# Antibody variants against a Thermoproteaceae histidine kinase

The target, a histidine kinase from Thermoproteaceae: MKAEILARKPPITATPDMRIKDVAKIMAERKIGLVVIVEKNQPDVAIGVVSERDVVRAVANNVDLNLPVKEIMSSPVITVEGEEPIWNVAKIMREHNIRHVVVTNKGKLYGVISIRDLVAEESVLKSLIEYGIPEEHRPSAD

The starting antibody Fv, with each chain numbered sequentially: VH: EVTLKESGPALVKPTQTLTLTCTFSGFSSSFSDISAGWIRQPPGKALEWLANILGNDRKTYNPSLKNRLTISKDTSKNQVVLTMTNMDPVDTATYYCARSEARIFNVWGQGTMVTVSS VL: DIQMTQSPSSLSASVGDRVTITCLASEDIYNDLAWYQQKPGKAPKLLIYAAKILQSGVPSRFSGSGSGTDYTLTISSLQPEDFATYYCQQYYDLPPTFGGGTKVEIK

Predicted complex (target, then binder):
């Protein structure tokens, strides 16, 4: 399955100057684990991401939640092109220890895939993400 | 052990709307996360994919039938429902529901034969 | 749409024969290929996914191989219960598409 088929779209976005607490409110109200950071004039270009883990880390480190979200965002953005198989998405999640991947189409922001989306579609991918299953359970290396 | 059963009319008149229901039982995970699809097979012919509903509720349809198909979940009844409008005698087939993973159909219902005739 | 060309359309074989069935995709499908067995009056049964991974409960005489556009199902020693129609299916892109089927008959 291509990543673009599974991806949730449109992605929920914020600007880098929005307050951390306001981005956290978006996550809570929309029940989402990732917000993509874009400039107002370039909505197709992901410049960072903010996960629930990033917000929890900020609280644990006593970061002022009135600060701009760019202060805690992860950059550069880890992406996958929409044409990539979802096995590659699972591999990226394991390699980078992340639970969400941004999907792009010809470099433009398209959507987001969560670990829940992957496991719901292919339960064997949970083992790949958590334990690194044998290569024979992956798409061909050719 | 997951089992699936299709239900719906065996006979439909041309131009009528077909409604098929797939009832899931025996699953241990949340039904809201289940991905499912519908596939049909005309007598003596190959399999044809109709529609999928993914675990994240994204819906996909066969583009040759796109304006005629609607797929949905009823989580209160553990059902996946397919509607197909403007039925024609060429739509006579066995209709299968199946649980899917990445559009691999790993558990199938028994199928239900639908005949479209005056 | 990705077209799946399956060959042969039918074959005759004896119990114990090695049987090979081929499936050609019109473009690269990155091993997102499944094989199904269907007996008359029955639903299809998944045999193989990801081109080469056996579904749980499938006998080891079934194997899958191939990559890119070219895929093969092999039955190493045909058994009486293996006389059926076999379908390949790609699940890389929308719409998922099936091959035309291969009917395996008693010689």
């Amino acid at each position: 399955m291509k990543a673009e088929i599974l991806a949730r779209k449109p992605p929920i976005t914020a600007t880098p100057d929005m307050r951390i607490k306001d981005v956290a409110k978006i996550m809570a109200e929309r029940k989402i684990g990732l917000v993509v950071i874009v400039e107002k004039n370039q909505p197709d270009v992901a410049i960072g991401v903010v996960s629930e883990r990033d917000v929890v880390r900020a609280v644990a480190n006593n970061v002022d939640l009135n600060l701009p979200v760019k202060e805690i965002m992860s950059s550069p953005v880890i992406t996958v092109e929409g044409e990539e198989p979802i096995w590659n998405v699972a591999k990226i999640m394991r390699e980078h220890n992340i639970r969400h991947v941004v999907v792009t189409n010809k470099g433009k922001l398209y959507g987001v895939i969560s670990i829940r989306d992957l496991v719901a579609e292919e339960s064997v991918l949970k083992s790949l993400i958590e334990y690194g299953i044998p290569e024979e359970h992956r798409p061909s290396a050719d | 052990e997951v089992t699936l059963k299709e239900s719906g009319p065996a006979l439909v008149k041309p131009t009528q709307t077909l409604t098929l229901t797939c009832t899931f039982s025996g699953f241990s995970s949340s039904f809201s996360d289940i991905s499912a699809g519908w596939i049909r097979q005309p007598p003596g012919k190959a399999l044809e994919w109709l529609a999928n509903i993914l675990g994240n509720d994204r819906k996909t349809y066969n583009p040759s039938l796109k304006n005629r198909l609607t797929i949905s979940k009823d989580t209160s009844k553990n059902q996946v429902v397919l509607t197909m409008t403007n039925m024609d005698p060429v739509d006579t087939a066995t209709y299968y529901c199946a649980r899917s993973e990445a559009r691999i159909f790993n558990v199938w219902g028994q199928g239900t034969m639908v005949t479209v005739s005056s | 749409d990705i077209q799946m060309t399956q060959s042969p359309s039918s074959l005759s074989a004896s119990v114990g024969d090695r049987v090979t069935i081929t499936c050609l995709a019109s473009e690269d499908i990155y091993n997102d290929l499944a094989w199904y067995q269907q007996k008359p009056g029955k639903a299809p049964k998944l045999l193989i996914y990801a081109a080469k991974i056996l579904q749980s409960g499938v006998p080891s005489r079934f194997s899958g191989s191939g990559s890119g556009t070219d895929y093969t199902l092999t039955i190493s020693s045909l058994q009486p219960e293996d006389f059926a129609t076999y379908y390949c299916q790609q699940y890389y892109d929308l719409p998922p598409t099936f091959g035309g089927g291969t009917k395996v008959e008693i010689k």

All structures and binding effects here were computed rather than measured, and they may be mistaken.

## Heavy serine 35 to threonine, light tyrosine 92 to arginine

Changing heavy serine 35 to threonine and light tyrosine 92 to arginine gave a variant predicted to bind far worse than the starting parent sequence. Heavy Ser35 had hydrogen bonded to target Glu121, while light Tyr92 had rested against target Lys2 and bonded to the backbones of target Lys2 and Glu83. The variant could not be placed reliably on the target, and neither mutation could be singled out.

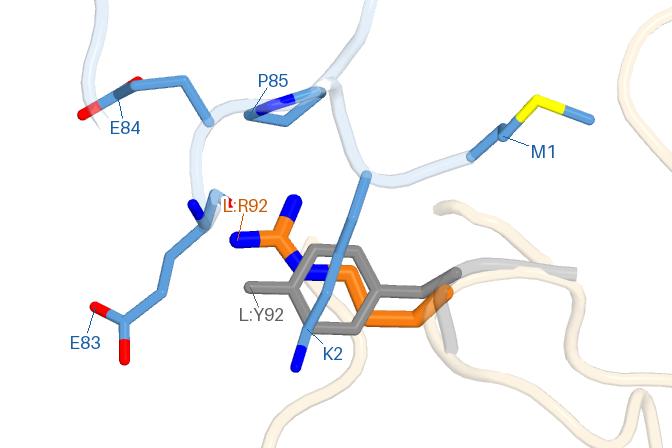
Light tyrosine 92 to arginine, overlaid on the parent's pose near target Lys2 and Glu83, with the old side chain gray, the new one orange and target residues blue. Each close-up shows one of several predicted models, with close polar atoms joined by dashes; the text follows the consensus of the predictions, so the two can differ.

## Light aspartate 93 to tyrosine

Light aspartate 93 to tyrosine was expected to reduce affinity sharply. This CDR-L3 aspartate had formed a salt bridge with target Lys2, despite the like charge of target Glu4 nearby. No dependable binding mode emerged with tyrosine, suggesting that the charge pair mattered more than the repulsion.

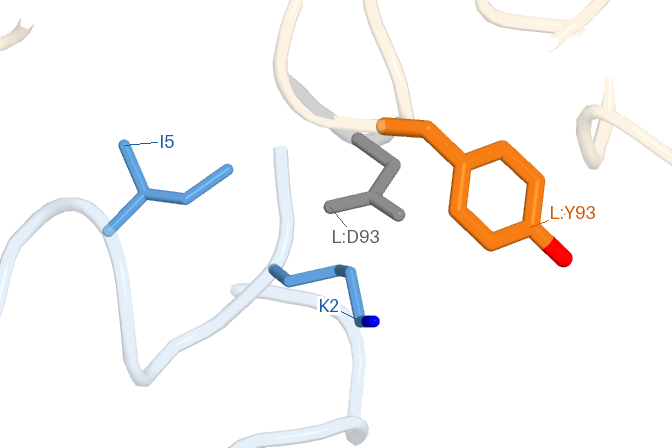
Light aspartate 93 to tyrosine, beside target Lys2 and Ile5.

## Heavy serine 100 to tyrosine

Mutating heavy serine 100 to tyrosine produced what was expected to be a much weaker binder. The CDR-H3 serine had no lasting contact with the target, and the variant's placement was uncertain, so contacts did not explain the result. A large ring may have disturbed the loop.

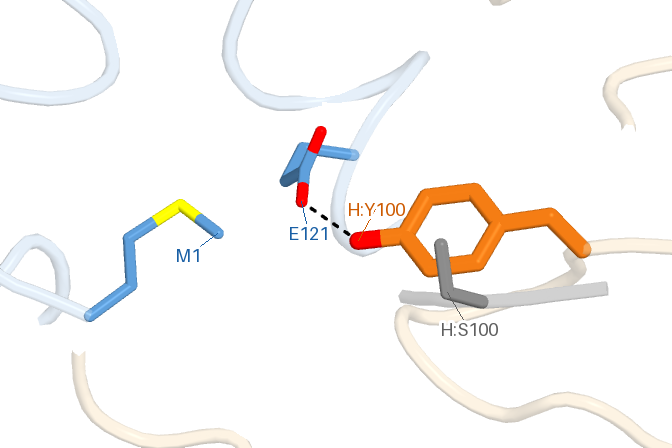
Heavy serine 100 to tyrosine, with target Met1 and Glu121.

## Light aspartate 32 to tyrosine

Light aspartate 32 to tyrosine was far inferior by the score. From CDR-L1, the aspartate had hydrogen bonded to the backbone of target Met1. A compact carboxylate suits that role, and a long aromatic side chain probably could not fill it, though the modelled complex was too uncertain to tell.

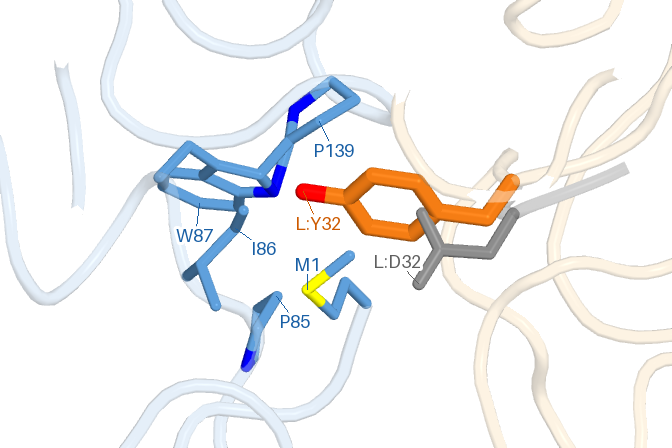
Light aspartate 32 to tyrosine, near target Met1, Pro85 and Trp87.

## Heavy asparagine 56 to aspartate

Heavy asparagine 56 to aspartate was expected to enhance affinity, and the variant became the parent sequence. The CDR-H2 asparagine had bonded to the backbone of target Leu6 and lain against target Arg8 and Asp117. Aspartate instead formed a salt bridge with that arginine, a plausible source of the gain.

The antibody also shifted, bringing light Asn31 and Ala50 into contact with target Tyr131 and breaking the salt bridge between heavy Asp33 and target Arg116.

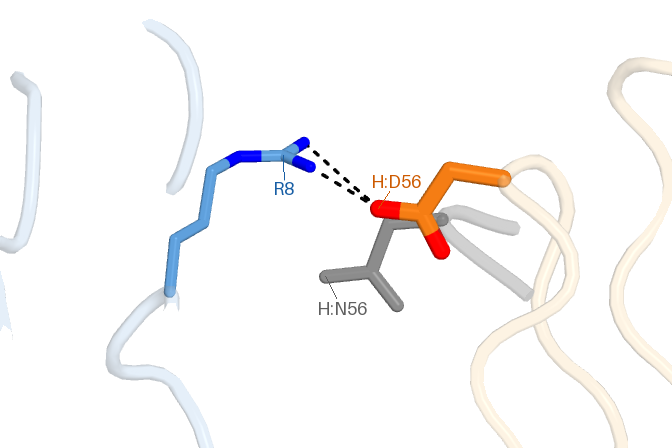
Heavy asparagine 56 to aspartate by target Arg8, with the old binder overlaid on the new pose.

## Light tyrosine 91 to phenylalanine, light aspartate 93 to tyrosine

The variant combining light tyrosine 91 to phenylalanine with light aspartate 93 to tyrosine was predicted to bind much more weakly, and it had no reliable placement. Light Tyr91 had only grazed target Met1, whereas light Asp93 had paired with target Lys2. The latter mutation had already done badly alone, making it the likelier cause.

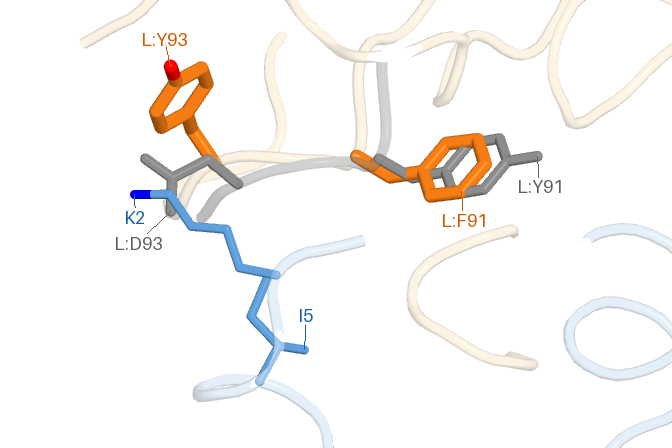
Light tyrosine 91 to phenylalanine and aspartate 93 to tyrosine, with target Lys2 and Ile5.

## Heavy aspartate 56 to serine

With heavy aspartate 56 changed to serine, the antibody was predicted to bind worse. The salt bridge to target Arg8 dwindled to a faint touch, and a shift in pose cost light Tyr30 and Asn31 their packing on target Pro85 and Tyr131. Serine was probably too short to engage this patch well.

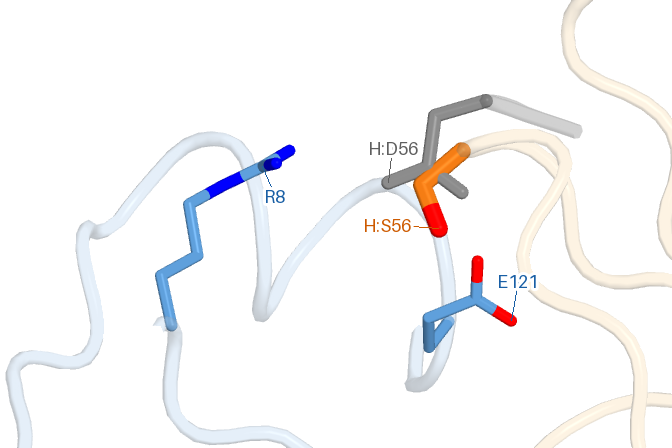
Heavy aspartate 56 to serine near target Arg8 and Glu121, with the old binder overlaid on the new pose.

## Light asparagine 31 to proline, light alanine 50 to proline

Together, light asparagine 31 to proline and light alanine 50 to proline were expected to reduce affinity. Both prolines lay against target Tyr131, and light Pro50 kept its backbone hydrogen bond there while reaching target Lys126, which light Ile53 released. These contacts did not explain the decline; the rigid prolines may have strained their loops.

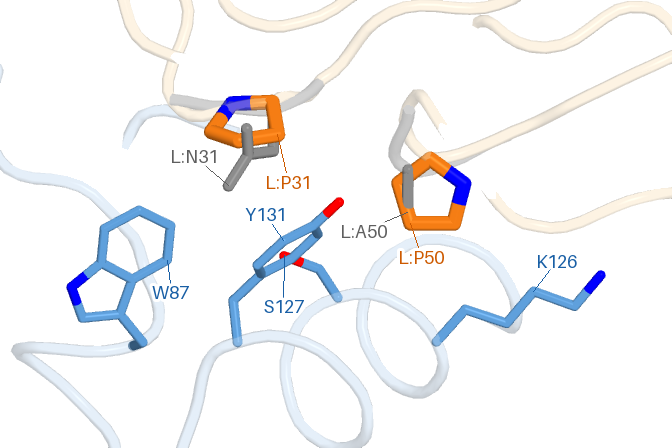
Light asparagine 31 and alanine 50 to proline, near target Trp87, Lys126 and Tyr131.

## Light aspartate 93 to tryptophan

Light aspartate 93 to tryptophan was expected to make a far weaker binder. Like tyrosine, tryptophan removed the charge that had paired with target Lys2 and left no trustworthy pose. Lost charge, added bulk or both could have been responsible.

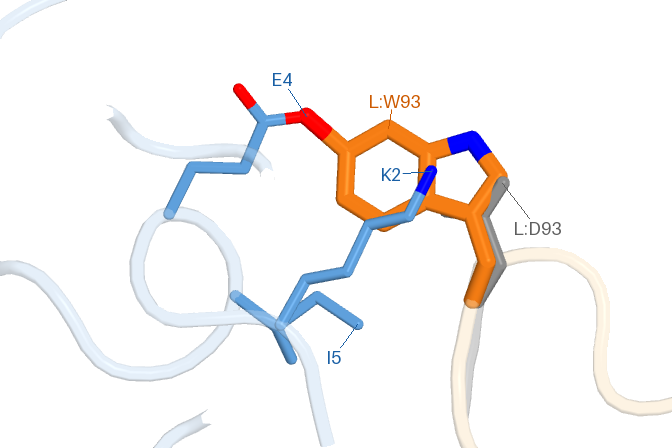
Light aspartate 93 to tryptophan, beside target Lys2, Glu4 and Ile5.

## Light tyrosine 92 to glutamate

Changing light tyrosine 92 to glutamate left the antibody far inferior by the score, with its position on the target unresolved. The tyrosine had nestled against target Met1, Lys2 and Pro85 and bonded to the backbone of target Glu83. Glutamate lacks that broad ring, and its charge may have been unwelcome near target Glu83 and Glu84.

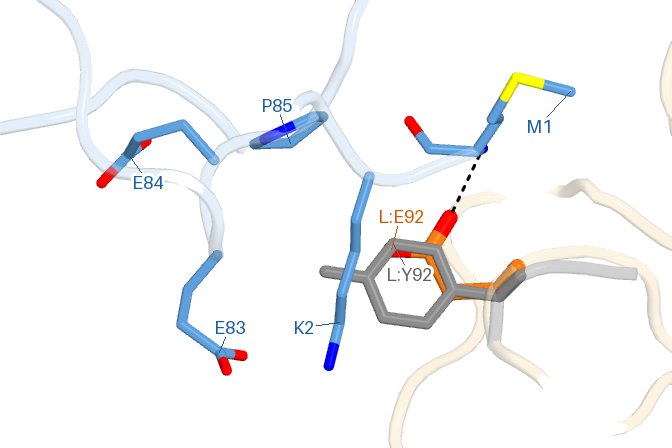
Light tyrosine 92 to glutamate, among target Met1, Lys2, Glu83, Glu84 and Pro85.

## Heavy arginine 58 to lysine, heavy arginine 103 to methionine

A variant carrying heavy arginine 58 to lysine and heavy arginine 103 to methionine was predicted to bind more tightly, and it became the parent sequence. Heavy Arg58 had bonded to the backbones of target Leu6 and Ala7, close to the like charge of target Arg8. Lysine bonded to the backbones of target Ile5 and Ala7, leaned on that isoleucine and avoided the close approach of charges. Heavy position 103 stayed marginal, brushing target Ile5 as arginine and target Met1 as methionine.

As the pose moved, heavy Glu101 gained a hydrogen bond to target Ser123, while light Asn31 and Ala50 lost touch with target Tyr131. Reduced repulsion may have helped, but the two mutations were never separated.

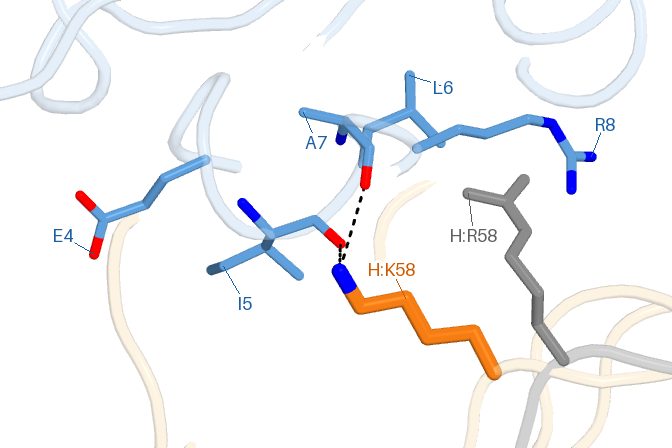
Heavy arginine 58 to lysine, along target Glu4 through Arg8.

## Heavy leucine 54 to lysine

Heavy leucine 54 to lysine left predicted affinity about unchanged and was not kept. Leucine had skimmed target Ile5, and lysine did little more at target Ile5 and Leu6. Such loose contact may explain why a charged replacement was tolerated.

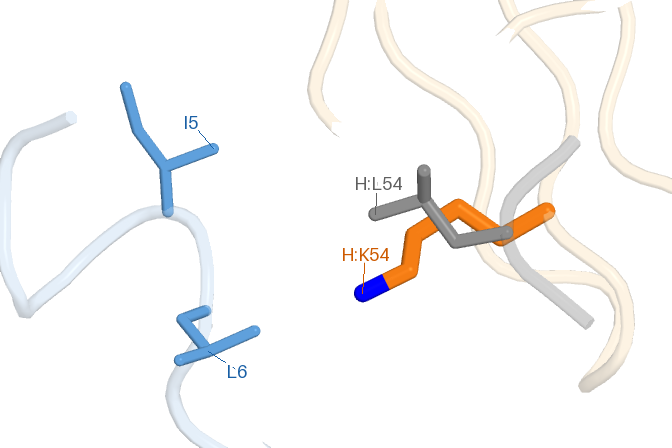
Heavy leucine 54 to lysine, next to target Ile5 and Leu6.

## Light tyrosine 49 to phenylalanine, light tyrosine 92 to arginine

Pairing light tyrosine 49 to phenylalanine with light tyrosine 92 to arginine was expected to give a weaker binder. Light Phe49, in the framework, stayed against target Ser123 and added target Lys126. Light Arg92 preserved the tyrosine's contacts with target Lys2 and Glu83.

The mutated sites thus showed no obvious loss, although the pose shifted and light Ile53 came away from target Ser127 and Tyr131. Both variants containing light Arg92 fared poorly, but neither tested it alone.

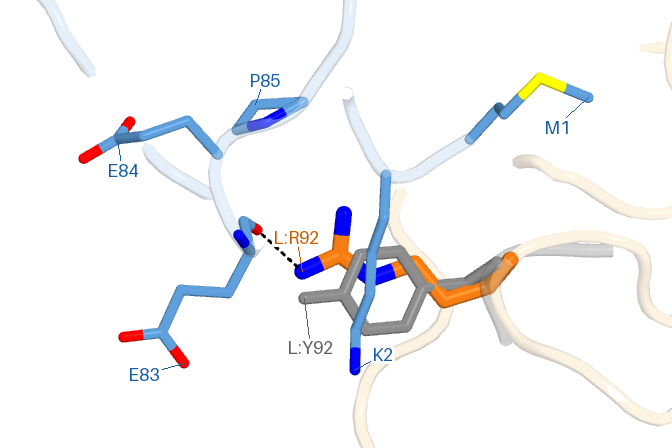
Light tyrosine 92 to arginine, with target Met1, Lys2, Glu83 and Pro85.

## Heavy glutamate 101 to tryptophan, light lysine 52 to tyrosine

With heavy glutamate 101 to tryptophan and light lysine 52 to tyrosine, the variant was level by the score, so the parent sequence stood. Tryptophan gave up hydrogen bonds to target Ser123, removed a like charge near target Glu122 and scarcely reached target Glu121. Light position 52 traded packing on target Tyr131 for a bond to the backbone of target Gly132 and contact with target Pro134. Gains and losses may have cancelled.

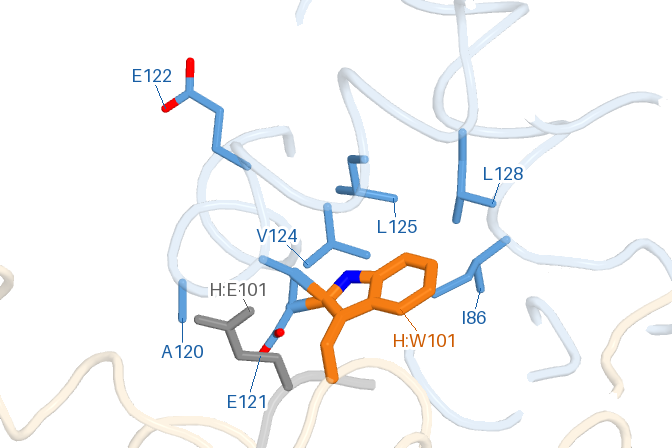
Heavy glutamate 101 to tryptophan, near target Glu121, Glu122 and Val124.

## Heavy aspartate 56 to asparagine

Heavy aspartate 56 to asparagine was superior by the score and was carried forward. In this parent sequence, the aspartate no longer held target Arg8 or any other steady partner. Asparagine hydrogen bonded to target Asp117 and the backbone of target Leu6, and its own backbone bonded to target Arg8. Heavy Lys58 also gained a bond to the backbone of target Glu4.

An amide can donate hydrogen bonds where a carboxylate cannot. The preference here had reversed, apparently because the mutations at heavy positions 58 and 103 changed how the loop met the target.

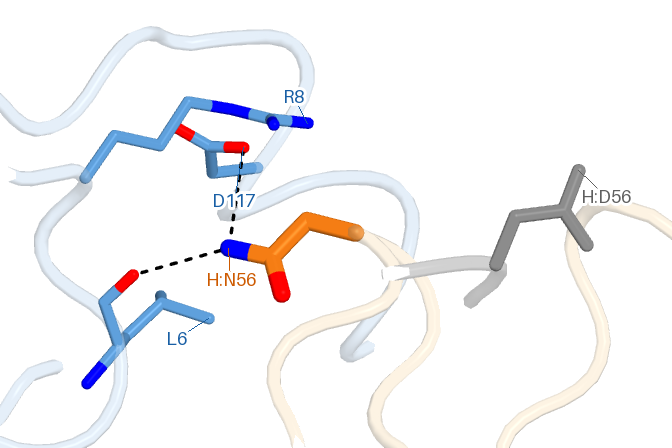
Heavy aspartate 56 to asparagine near target Leu6, Arg8 and Asp117, with the old binder overlaid on the new pose.

## Heavy asparagine 56 to phenylalanine

Heavy asparagine 56 to phenylalanine was expected to reduce affinity. The ring lay against target Arg8, Arg116 and Asp117, but the asparagine's hydrogen bonds disappeared, and heavy Lys58 lost its bond to target Glu4 and its packing on target Ile5. A nonpolar surface seemed a poor exchange in such a charged patch.

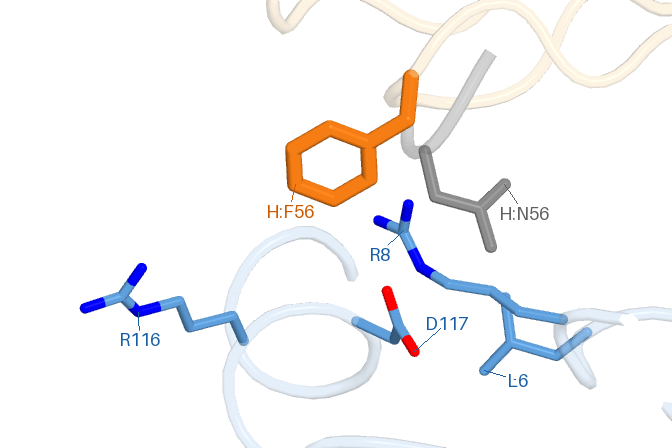
Heavy asparagine 56 to phenylalanine, among target Leu6, Arg8, Arg116 and Asp117.

## Heavy asparagine 56 to glutamine, light asparagine 31 to serine

The variant with heavy asparagine 56 to glutamine and light asparagine 31 to serine was predicted to bind more weakly. Glutamine lost the hydrogen bonds to target Leu6, Arg8 and Asp117 and merely brushed the arginine, while serine kept only a trace of the contact with target Tyr131. One side chain may have been too long or the other too short.

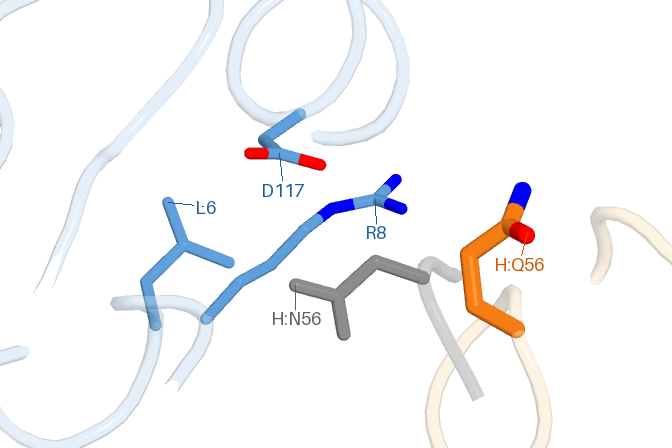
Heavy asparagine 56 to glutamine, with target Leu6, Arg8 and Asp117.

## The resulting design

The best design overall: VH: EVTLKESGPALVKPTQTLTLTCTFSGFSSSFSDISAGWIRQPPGKALEWLANILGNDKKTYNPSLKNRLTISKDTSKNQVVLTMTNMDPVDTATYYCARSEAMIFNVWGQGTMVTVSS VL: DIQMTQSPSSLSASVGDRVTITCLASEDIYNDLAWYQQKPGKAPKLLIYAAKILQSGVPSRFSGSGSGTDYTLTISSLQPEDFATYYCQQYYDLPPTFGGGTKVEIK

It was predicted to bind far better than the start, with a confidently modelled interface. Since heavy position 56 had returned to asparagine, it differed only by heavy arginine 58 to lysine and heavy arginine 103 to methionine.

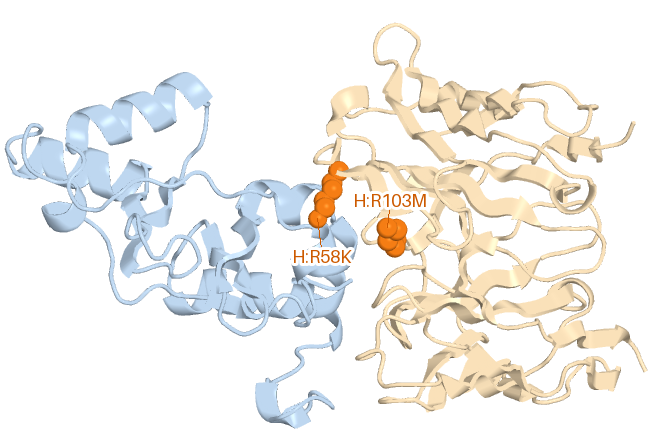
The final complex, with the target pale blue, the binder pale orange and side chains that differ from the start as orange spheres.

## What this target wants from a binder

The predictions favored a polar grip on the target's first eight residues, much of it on their backbone. In the light chain, that meant a compact acid at position 32 for target Met1, tyrosine at 92 against target Lys2 and Glu83, and aspartate at 93 to pair with that lysine.

In the heavy chain, they favored lysine at 58 along the backbone of target Glu4, Ile5 and Ala7, together with methionine at 103. In that setting, heavy position 56 did best as a short amide linking target Leu6 and Asp117. Heavy Glu101 and Ala102 added bonds to target Ser123 and Glu121, and light Asn31 and Ala50 met target Tyr131.

The predictions argued against aromatic residues at light 32 and 93 or heavy 56 and 100, an acid at light 92, and paired prolines at light 31 and 50. They also favored rechecking a position after its neighbors change, since the better residue at heavy 56 depended on the sequence around it.